The target was an HPr-rel-A system PqqD family protein from the Terrabacteria group.

Target sequence: MSLFQLVEHAVFDTTDGDGVLLDGLSGYYFHLNPVATRMLEAALCYPTLDEVVARLHDAIEADDATLRDGVSLLQAQLRVHHLLVNEKGTAIS

Starting antibody Fv, with the heavy and light chains each numbered sequentially: VH: QVQLQQSGAELVRPGTSVKVSCKASGYNLTNYRSQWIKQRPGQGLEWIGVILPLFDLTDYNANFKGKATLTADKSSSIVYMQLSSLTSDDSAVYFCARYARTVGHSLDYWGQGTTLTVSS VL: DVVMTQTPLSLPVSLGDQASISCSSSQSLLDSGGGGHLHWYLQKPGQSPKLLIYKASNRASGVPDRFSGSGSGTYFTLKISRVEAEDLGVYFCSQSDIYRTTFGGGTKLEIK

Here is the predicted structure of the unmutated complex.
Amino acid sequence: MSLFQLVEHAVFDTTDGDGVLLDGLSGYYFHLNPVATRMLEAALCYPTLDEVVARLHDAIEADDATLRDGVSLLQAQLRVHHLLVNEKGTAIS
Amino acid sequence: QVQLQQSGAELVRPGTSVKVSCKASGYNLTNYRSQWIKQRPGQGLEWIGVILPLFDLTDYNANFKGKATLTADKSSSIVYMQLSSLTSDDSAVYFCARYARTVGHSLDYWGQGTTLTVSS
Amino acid sequence: DVVMTQTPLSLPVSLGDQASISCSSSQSLLDSGGGGHLHWYLQKPGQSPKLLIYKASNRASGVPDRFSGSGSGTYFTLKISRVEAEDLGVYFCSQSDIYRTTFGGGTKLEIK
């Protein structure tokens, strides 16, 4: 089970390198820069924050605390917009 | 030392746009969230939004969606806030502030403020 | 959104008095196992806000020990044991979680 699980009506597209995340029910839409796109891809593939951060270190030059903070903020955004399957407020920090 | 230096006061006409800058020194702006806060004369503080420049992750108070746009120039250590379609309701002092993980997710350093006056 | 309510709106004091400012939240805060954390800021005349108390009761660096914060759940208090001239200004409570920040309406501490 991955760290993030998107709801079924969410569409994540990375065709142009930059990710686009669309909520098919509400029409909510946001664009991710290349670094944030790598972060969401890792969170959708790996089950723990430690594994996600380890994967991000292969692609992104940033310290551990910065990568963890980015994942926290993205998770909070996805929860506010009801894009995660589990809406229970599990803190990553 | 940590310092946030904002651009100077702006006097602008309704219907125009303005871009306020916030230059960070003493820390790596790219790795820290920056937040923006509005204060109308004699009134309280209203949160506008947040940016984490490394990821270009932004989010906004619903009252400011479509009004405010946050961006960053990582090489210059500057965060920007653009306000569009200005009206007299936008006349206020605007602050940038640093998000501090180690002090409970509080705003531990603030810029000096930028006064925006929108006059017809 | 978490609504923060401060009382009083204005608090006239004499120098040397004790002062007490209250803040309530529409939702339980993390300082009691709920949502975000409660903070206090002071905005002196003509200045930007400055962090005073974080996580309900922790003084920020350089803040004198005459300032103390307490409370949990939905009700929080900032106390000043002996008001000095440098303490005058507007006090704001705030809640923040990892995503959003909201502020109380402010309390003006001023001379009688």
């Amino acid at each position: 089970m991955s760290l993030f699980q998107l709801v079924e009506h969410a569409v994540f597209d990375t065709t142009d390198g930059d990710g686009v995340l669309l909520d098919g029910l509400s029409g909510y839409y946001f664009h991710l820069n290349p670094v944030a796109t790598r972060m969401l891809e890792a969170a959708l593939c790996y089950p723990t924050l430690d594994e996600v951060v380890a994967r991000l270190h292969d692609a992104i030059e940033a310290d551990d605390a910065t990568l963890r903070d980015g994942v926290s903020l993205l998770q909070a955004q996805l929860r506010v917009h009801h894009l995660l399957v589990n809406e229970k407020g599990t803190a990553i920090s | 030392q940590v310092q946030l230096q904002q651009s100077g006061a702006e006097l602008v006409r309704p219907g125009t746009s303005v871009k306020v800058s916030c230059k960070a020194s003493g820390y790596n702006l790219t790795n820290y969230r920056s937040q923006w806060i509005k204060q109308r004369p004699g009134q309280g503080l209203e949160w506008i939004g947040v940016i984490l420049p490394l990821f270009d992750l932004t989010d906004y108070n619903a009252n400011f969606k479509g009004k405010a746009t946050l961006t960053a120039d990582k090489s210059s250590s500057i965060v920007y806030m653009q306000l569009s379609s200005l009206t007299s309701d936008d006349s206020a002092v605007y602050f940038c502030a640093r998000y501090a993980r180690t002090v409970g997710h509080s705003l531990d350093y603030w810029g000096q403020g930028t006064t925006l006056t929108v006059s017809s | 959104d978490v609504v923060m309510t401060q009382t009083p709106l204005s608090l006239p004091v004499s120098l040397g008095d004790q002062a007490s400012i209250s803040c309530s939240s529409s939702q339980s805060l993390l300082d009691s196992g709920g949502g975000g954390h409660l903070h206090w800021y002071l905005q002196k005349p003509g200045q930007s806000p400055k962090l005073l108390i974080y996580k309900a009761s922790n003084r920020a660096s350089g803040v004198p020990d005459r300032f103390s914060g307490s409370g949990s759940g939905t009700y929080f208090t900032l106390k000043i044991s002996r008001v000095e001239a440098e303490d005058l200004g507007v006090y704001f409570c705030s809640q923040s979680d990892i995503y959003r920040t909201t502020f109380g309406g402010g309390t003006k501490l001023e001379i009688k």

All structures here were predicted, and each effect on binding was judged from those models rather than measured.

## Step 1: heavy Tyr99Leu

The first mutation put leucine in place of heavy Tyr99, a CDR-H3 residue that only grazed the target's Asp69. Next to the starting design, the variant was predicted to bind better, and it became the incumbent, the design that further mutations were built on.

Leu99 made no lasting contact with the target, but nearby heavy Arg101 gained a salt bridge to target Asp63. The benefit may therefore have been indirect, with the smaller side chain letting the loop settle differently.

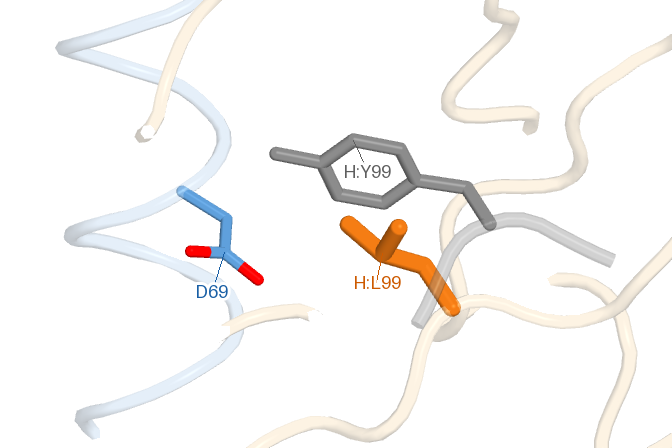
Heavy Tyr99Leu near target Asp69, with the old side chain in gray, the new one in orange and the target residue in blue. In every panel, a dashed line is a polar contact in that particular model; the description keeps to bonds found in a majority of the models.

## Step 2: heavy Phe55Trp

Heavy Phe55, in CDR-H2, nestled against the target's Val35, Ala36, Met39, Leu67 and Gly70 and made a backbone hydrogen bond to its Asn33. The tryptophan variant showed greatly reduced binding in the prediction and was dropped.

The complex could not be modelled with confidence. Plausibly, this greasy pocket between helices had no room for a double ring.

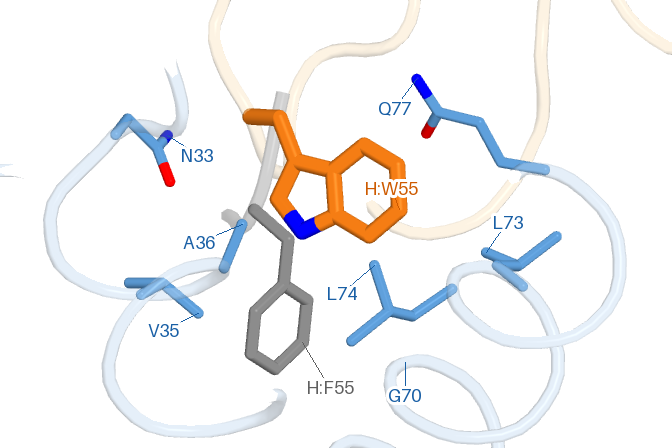
Heavy Phe55Trp with target Asn33, Val35, Ala36, Gly70, Leu73, Leu74 and Gln77.

## Step 3: heavy Leu52Glu

Glutamate replaced heavy Leu52, a CDR-H2 residue resting on the target's Asp69 and Leu73. The mutation was predicted to be unfavorable for binding, so the incumbent stayed.

Glu52 kept only the Leu73 contact. Heavy Arg101 traded its salt bridge with target Asp63 for one with Asp69, and heavy Asn31 lost its packing against target Thr66. Repulsion between the new acid and Asp69 was a likely cause.

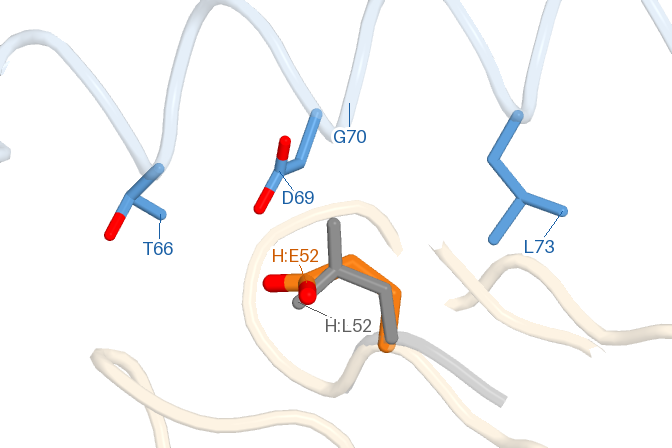
Heavy Leu52Glu with target Thr66, Asp69, Gly70 and Leu73.

## Step 4: heavy Phe55Gly

This mutation removed the ring that heavy Phe55 tucked into the target's hydrophobic pocket. The prediction marked it as affinity-reducing, and it was not kept.

Gly55 merely brushed the target's Asn33, Val35 and Ala36. Heavy Leu54 lost its backbone hydrogen bond to Asn33, while heavy Asp56 gained a hydrogen bond to the same residue. That exchange apparently could not make up for an empty pocket.

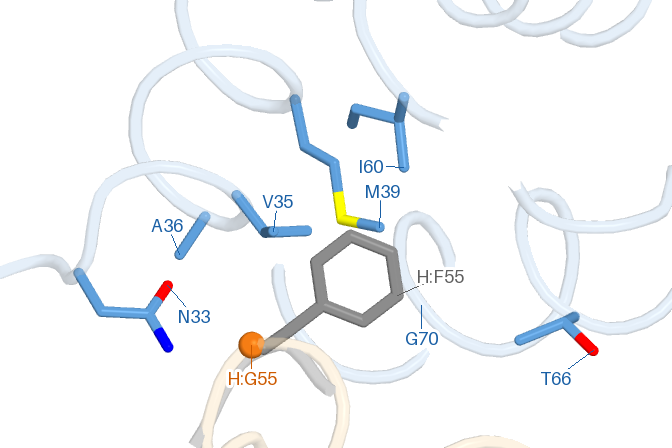
Heavy Phe55Gly with target Asn33, Val35, Ala36, Met39, Ile60, Thr66 and Gly70.

## Step 5: heavy Arg101Tyr

Heavy Arg101, the CDR-H3 residue paired with target Asp63, was changed to tyrosine. By the model, this was probably a much worse binder, and the incumbent stood.

No reliable binding arrangement emerged. Tyrosine is uncharged and cannot form the salt bridge, which may explain the loss.

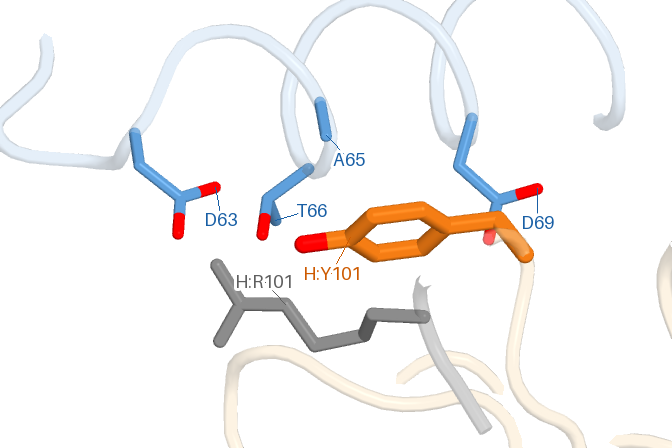
Heavy Arg101Tyr with target Asp63, Ala65, Thr66 and Asp69.

## Step 6: heavy Arg101Gly

The same arginine, with its bridge to target Asp63, was next swapped for glycine. Compared with the incumbent, this variant was expected to bind far worse, and it was discarded.

Again the antibody could not be placed with confidence. With both a large ring and no side chain faring badly, the missing charge looked a likelier cause than crowding.

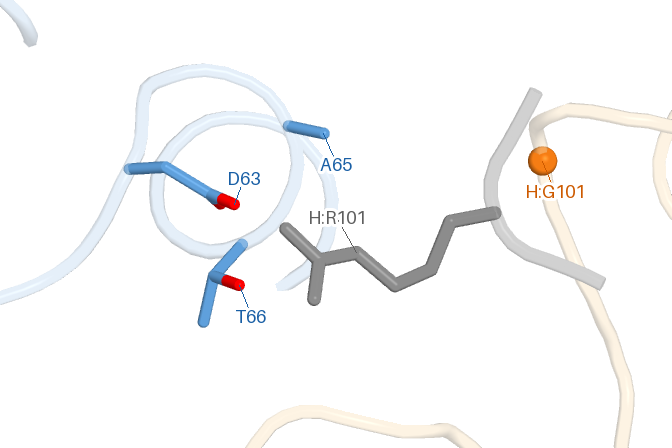
Heavy Arg101Gly laid onto the earlier design's pose, with target Asp63, Ala65 and Thr66.

## Step 7: heavy Leu54Met

Heavy Leu54, in CDR-H2, touched target Val35 and made a backbone hydrogen bond to target Asn33. The methionine variant showed essentially unchanged predicted binding, so leucine was retained.

Met54 lay against the target's Ala62 and Thr66 instead. A flexible side chain of similar size seems to have exchanged one set of contacts for another of about equal worth.

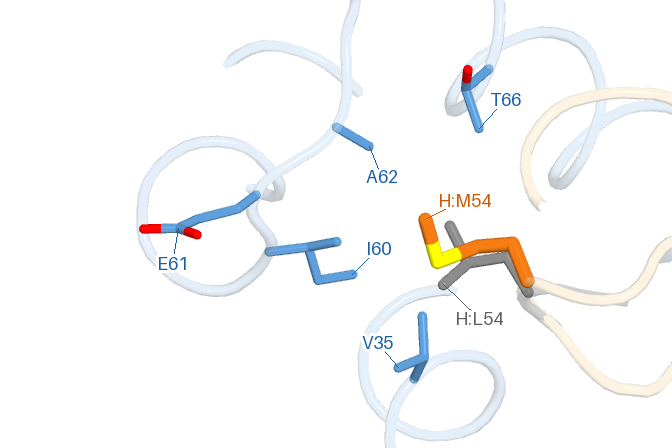
Heavy Leu54Met with target Val35, Ile60, Glu61, Ala62 and Thr66.

## Step 8: heavy Phe55Tyr

This step added a hydroxyl to heavy Phe55, whose ring sat among the target's Val35, Ala36, Met39, Leu67 and Gly70. It was computed to be strongly unfavorable for binding and was left behind.

The modelled complex was too uncertain to read contacts from. The hydroxyl may have been too long for the pocket, or costly to bury among nonpolar residues. Together with tryptophan and glycine, it suggested a site closely matched to phenylalanine.

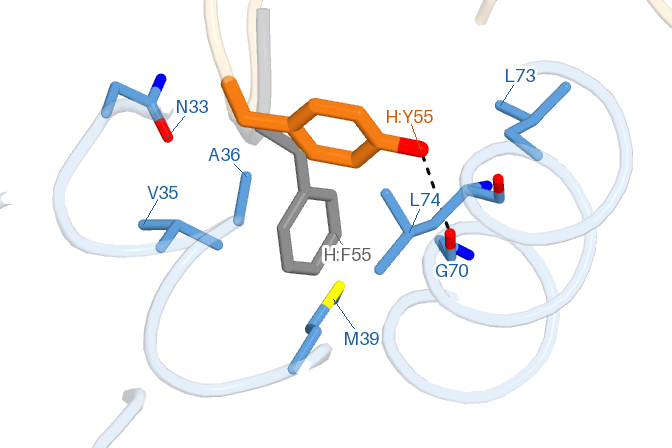
Heavy Phe55Tyr with target Asn33, Val35, Ala36, Met39, Gly70, Leu73 and Leu74.

## Step 9: heavy Leu52His

Histidine took the place of heavy Leu52, which leaned on the target's Asp69 and Leu73. The prediction classed the mutation as strongly affinity-enhancing, and the variant became the incumbent, carrying heavy Tyr99Leu with it.

His52 only skimmed the target's Thr66, Asp69, Gly70 and Leu73, so the contacts did not explain the size of the gain. One possibility is that a polar, mostly neutral ring suited the neighborhood of Asp69 better than either leucine or an acid.

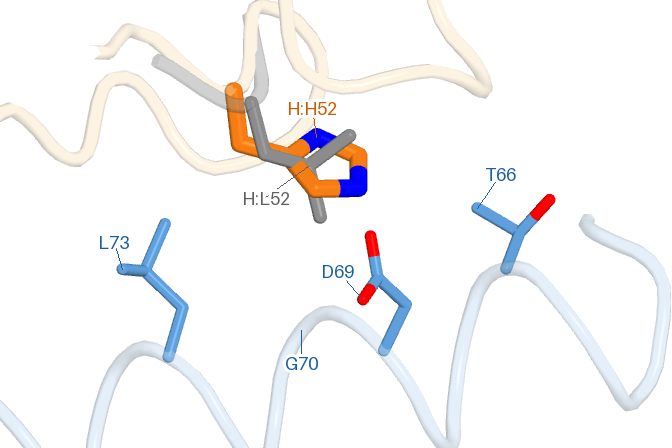
Heavy Leu52His with target Thr66, Asp69, Gly70 and Leu73.

## Step 10: heavy Leu54Phe

Heavy Leu54, still touching target Val35 and hydrogen-bonded to target Asn33, became phenylalanine. The model pointed to a much worse binder, and the incumbent held.

Phe54 spread across the target's Val35, Ile60, Ala62 and Thr66 but lost the backbone bond to Asn33. Thr66 also picked up a hydrogen bond from heavy Asn31 and packing from heavy Phe55. The extra contact did not help, perhaps because the rigid ring shifted the loop.

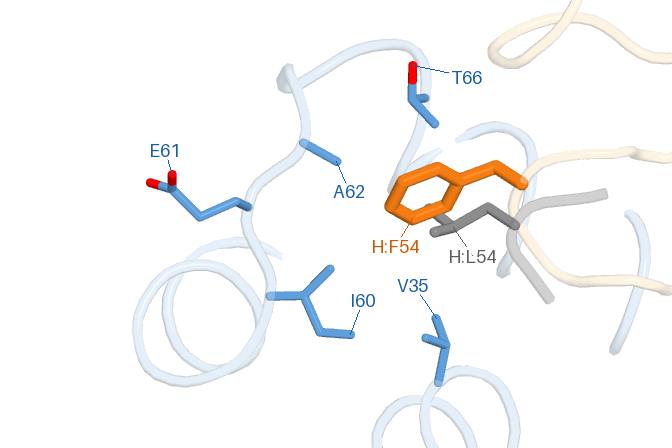
Heavy Leu54Phe with target Val35, Ile60, Glu61, Ala62 and Thr66.

## Step 11: heavy Arg101Tyr, with heavy His52

Tyrosine was tried again at heavy Arg101, which by now touched target Ala65 and hydrogen-bonded to target Thr66 as well as pairing with Asp63. Against the incumbent, the variant was predicted to bind far worse, and it was rejected.

Tyr101 kept only the Ala65 contact, while heavy Asn31 switched from packing against Thr66 to a backbone hydrogen bond with it. As before, the arginine's charge and polar reach appeared hard to replace.

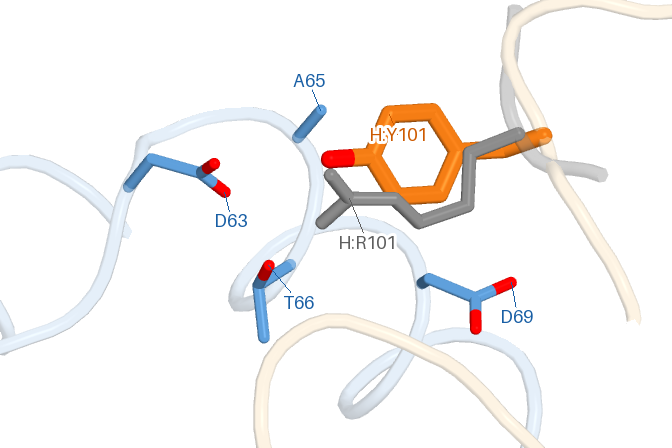
Heavy Arg101Tyr beside target Asp63, Ala65, Thr66 and Asp69.

## Step 12: heavy His52Lys

Lysine replaced heavy His52, which sat lightly against the target's Thr66, Asp69, Gly70 and Leu73. The variant showed sharply reduced computed binding, so histidine stayed.

There was no trustworthy model of the complex. A positive charge near Asp69 might seem attractive, but lysine and glutamate both lost ground here, hinting that this spot tolerated a full charge of either sign poorly.

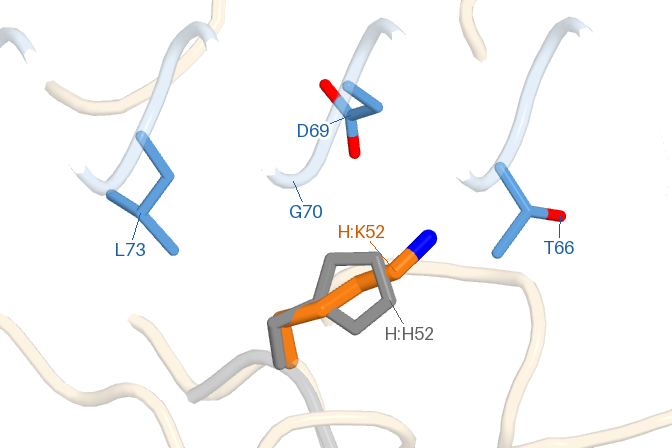
Heavy His52Lys laid onto the earlier design's pose, with target Thr66, Asp69, Gly70 and Leu73.

## Step 13: heavy Leu54Ile

Heavy Leu54, the partner of target Asn33 and Val35, was changed to its isomer isoleucine. This was predicted to be highly unfavorable for binding and was not adopted.

Ile54 kept the backbone bond to Asn33 but lost the packing against Val35, and heavy Asn31 gained a hydrogen bond to target Thr66. Shape may have mattered more than greasiness here: flexible methionine was tolerated, albeit in an earlier incumbent, while a ring or a branch next to the backbone was not.

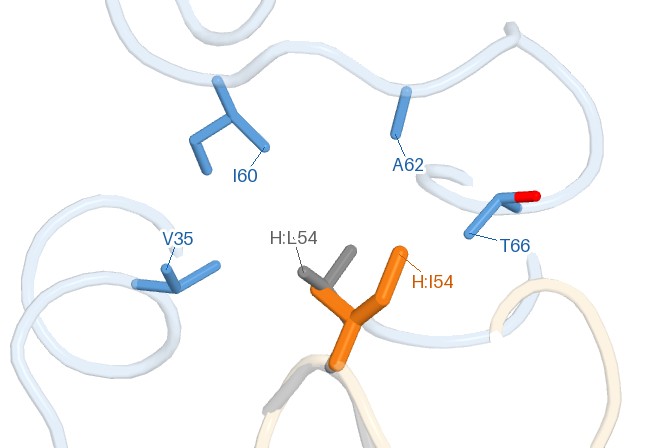
Heavy Leu54Ile with target Val35, Ile60, Ala62 and Thr66.

## Step 14: light Ser32Met

Light Ser32, in CDR-L1, made only glancing contact with the target's last residue, Ser93. Its mutation to methionine was modelled as affinity-reducing, leaving the incumbent in place.

Met32 found no stable partner on the target, and heavy Asn31 exchanged its packing against target Thr66 for a hydrogen bond. These changes offered no clear explanation.

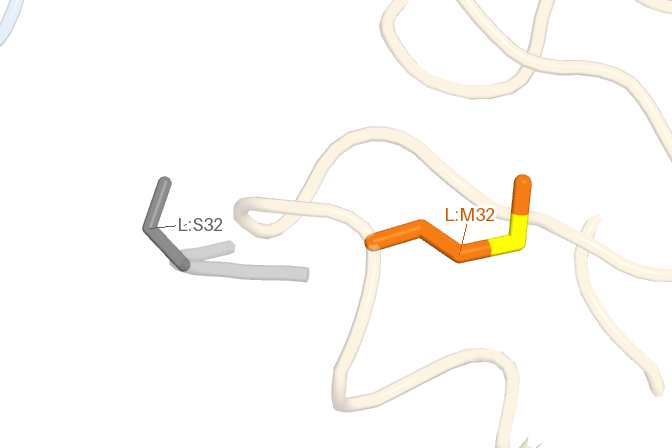
Light Ser32Met, with the old binder laid onto the new pose and no target residue close enough to draw.

## Step 15: heavy Leu57Val

Heavy Leu57, in CDR-H2, lay along a target helix at Leu73, Leu74 and Gln77 and was changed to valine. According to the prediction, this was probably a far worse binder, and leucine was kept.

The model settled on no dependable arrangement. Valine, one carbon shorter, may have been unable to reach the target's two leucines.

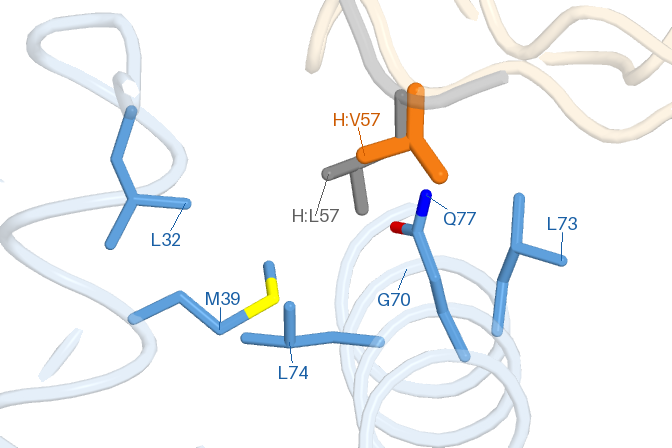
Heavy Leu57Val with target Leu32, Met39, Gly70, Leu73, Leu74 and Gln77.

## The final design

The best design was the incumbent from step 9, carrying heavy Tyr99Leu and heavy Leu52His. It was predicted to bind far better than the starting antibody, with a confidently modelled interface.

Final sequence: VH: QVQLQQSGAELVRPGTSVKVSCKASGYNLTNYRSQWIKQRPGQGLEWIGVIHPLFDLTDYNANFKGKATLTADKSSSIVYMQLSSLTSDDSAVYFCARLARTVGHSLDYWGQGTTLTVSS VL: DVVMTQTPLSLPVSLGDQASISCSSSQSLLDSGGGGHLHWYLQKPGQSPKLLIYKASNRASGVPDRFSGSGSGTYFTLKISRVEAEDLGVYFCSQSDIYRTTFGGGTKLEIK

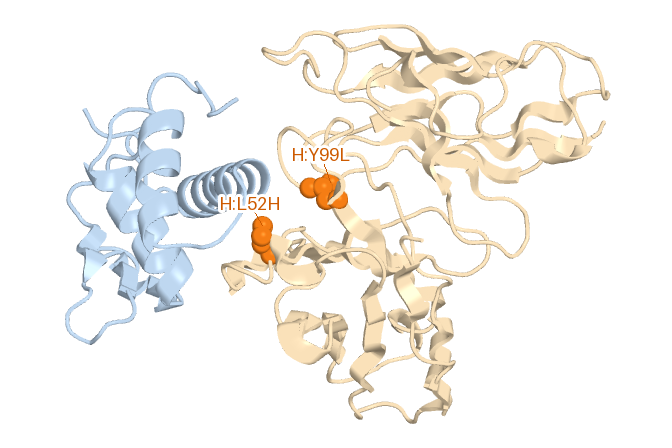
The final complex, with the target in pale blue, the binder in pale orange and the side chains of heavy Leu99 and His52 as orange spheres.

## What this target wants

The predictions favored a closely fitted hydrophobic CDR-H2. That meant phenylalanine at heavy 55 for the pocket around target Val35, Met39 and Leu67, leucine at heavy 57 against target Leu73 and Leu74, and leucine, or possibly methionine, at heavy 54. Beside this patch, they favored arginine at heavy 101 to pair with target Asp63.

Other contacts in the final model went untested. These included the salt bridge from heavy Arg33 to target Asp69, the backbone bond from heavy Thr58 to target Gln77, and the packing of light Tyr99 and Arg100 against target Val80.

Both predicted gains came from residues that ended up with little direct contact: histidine at heavy 52 and leucine at heavy 99. The models argued against resizing heavy Phe55 or adding a hydroxyl to it, putting phenylalanine or isoleucine at heavy 54, shortening heavy Leu57, placing a full charge at heavy 52, removing the charge at heavy 101, and introducing methionine at light 32.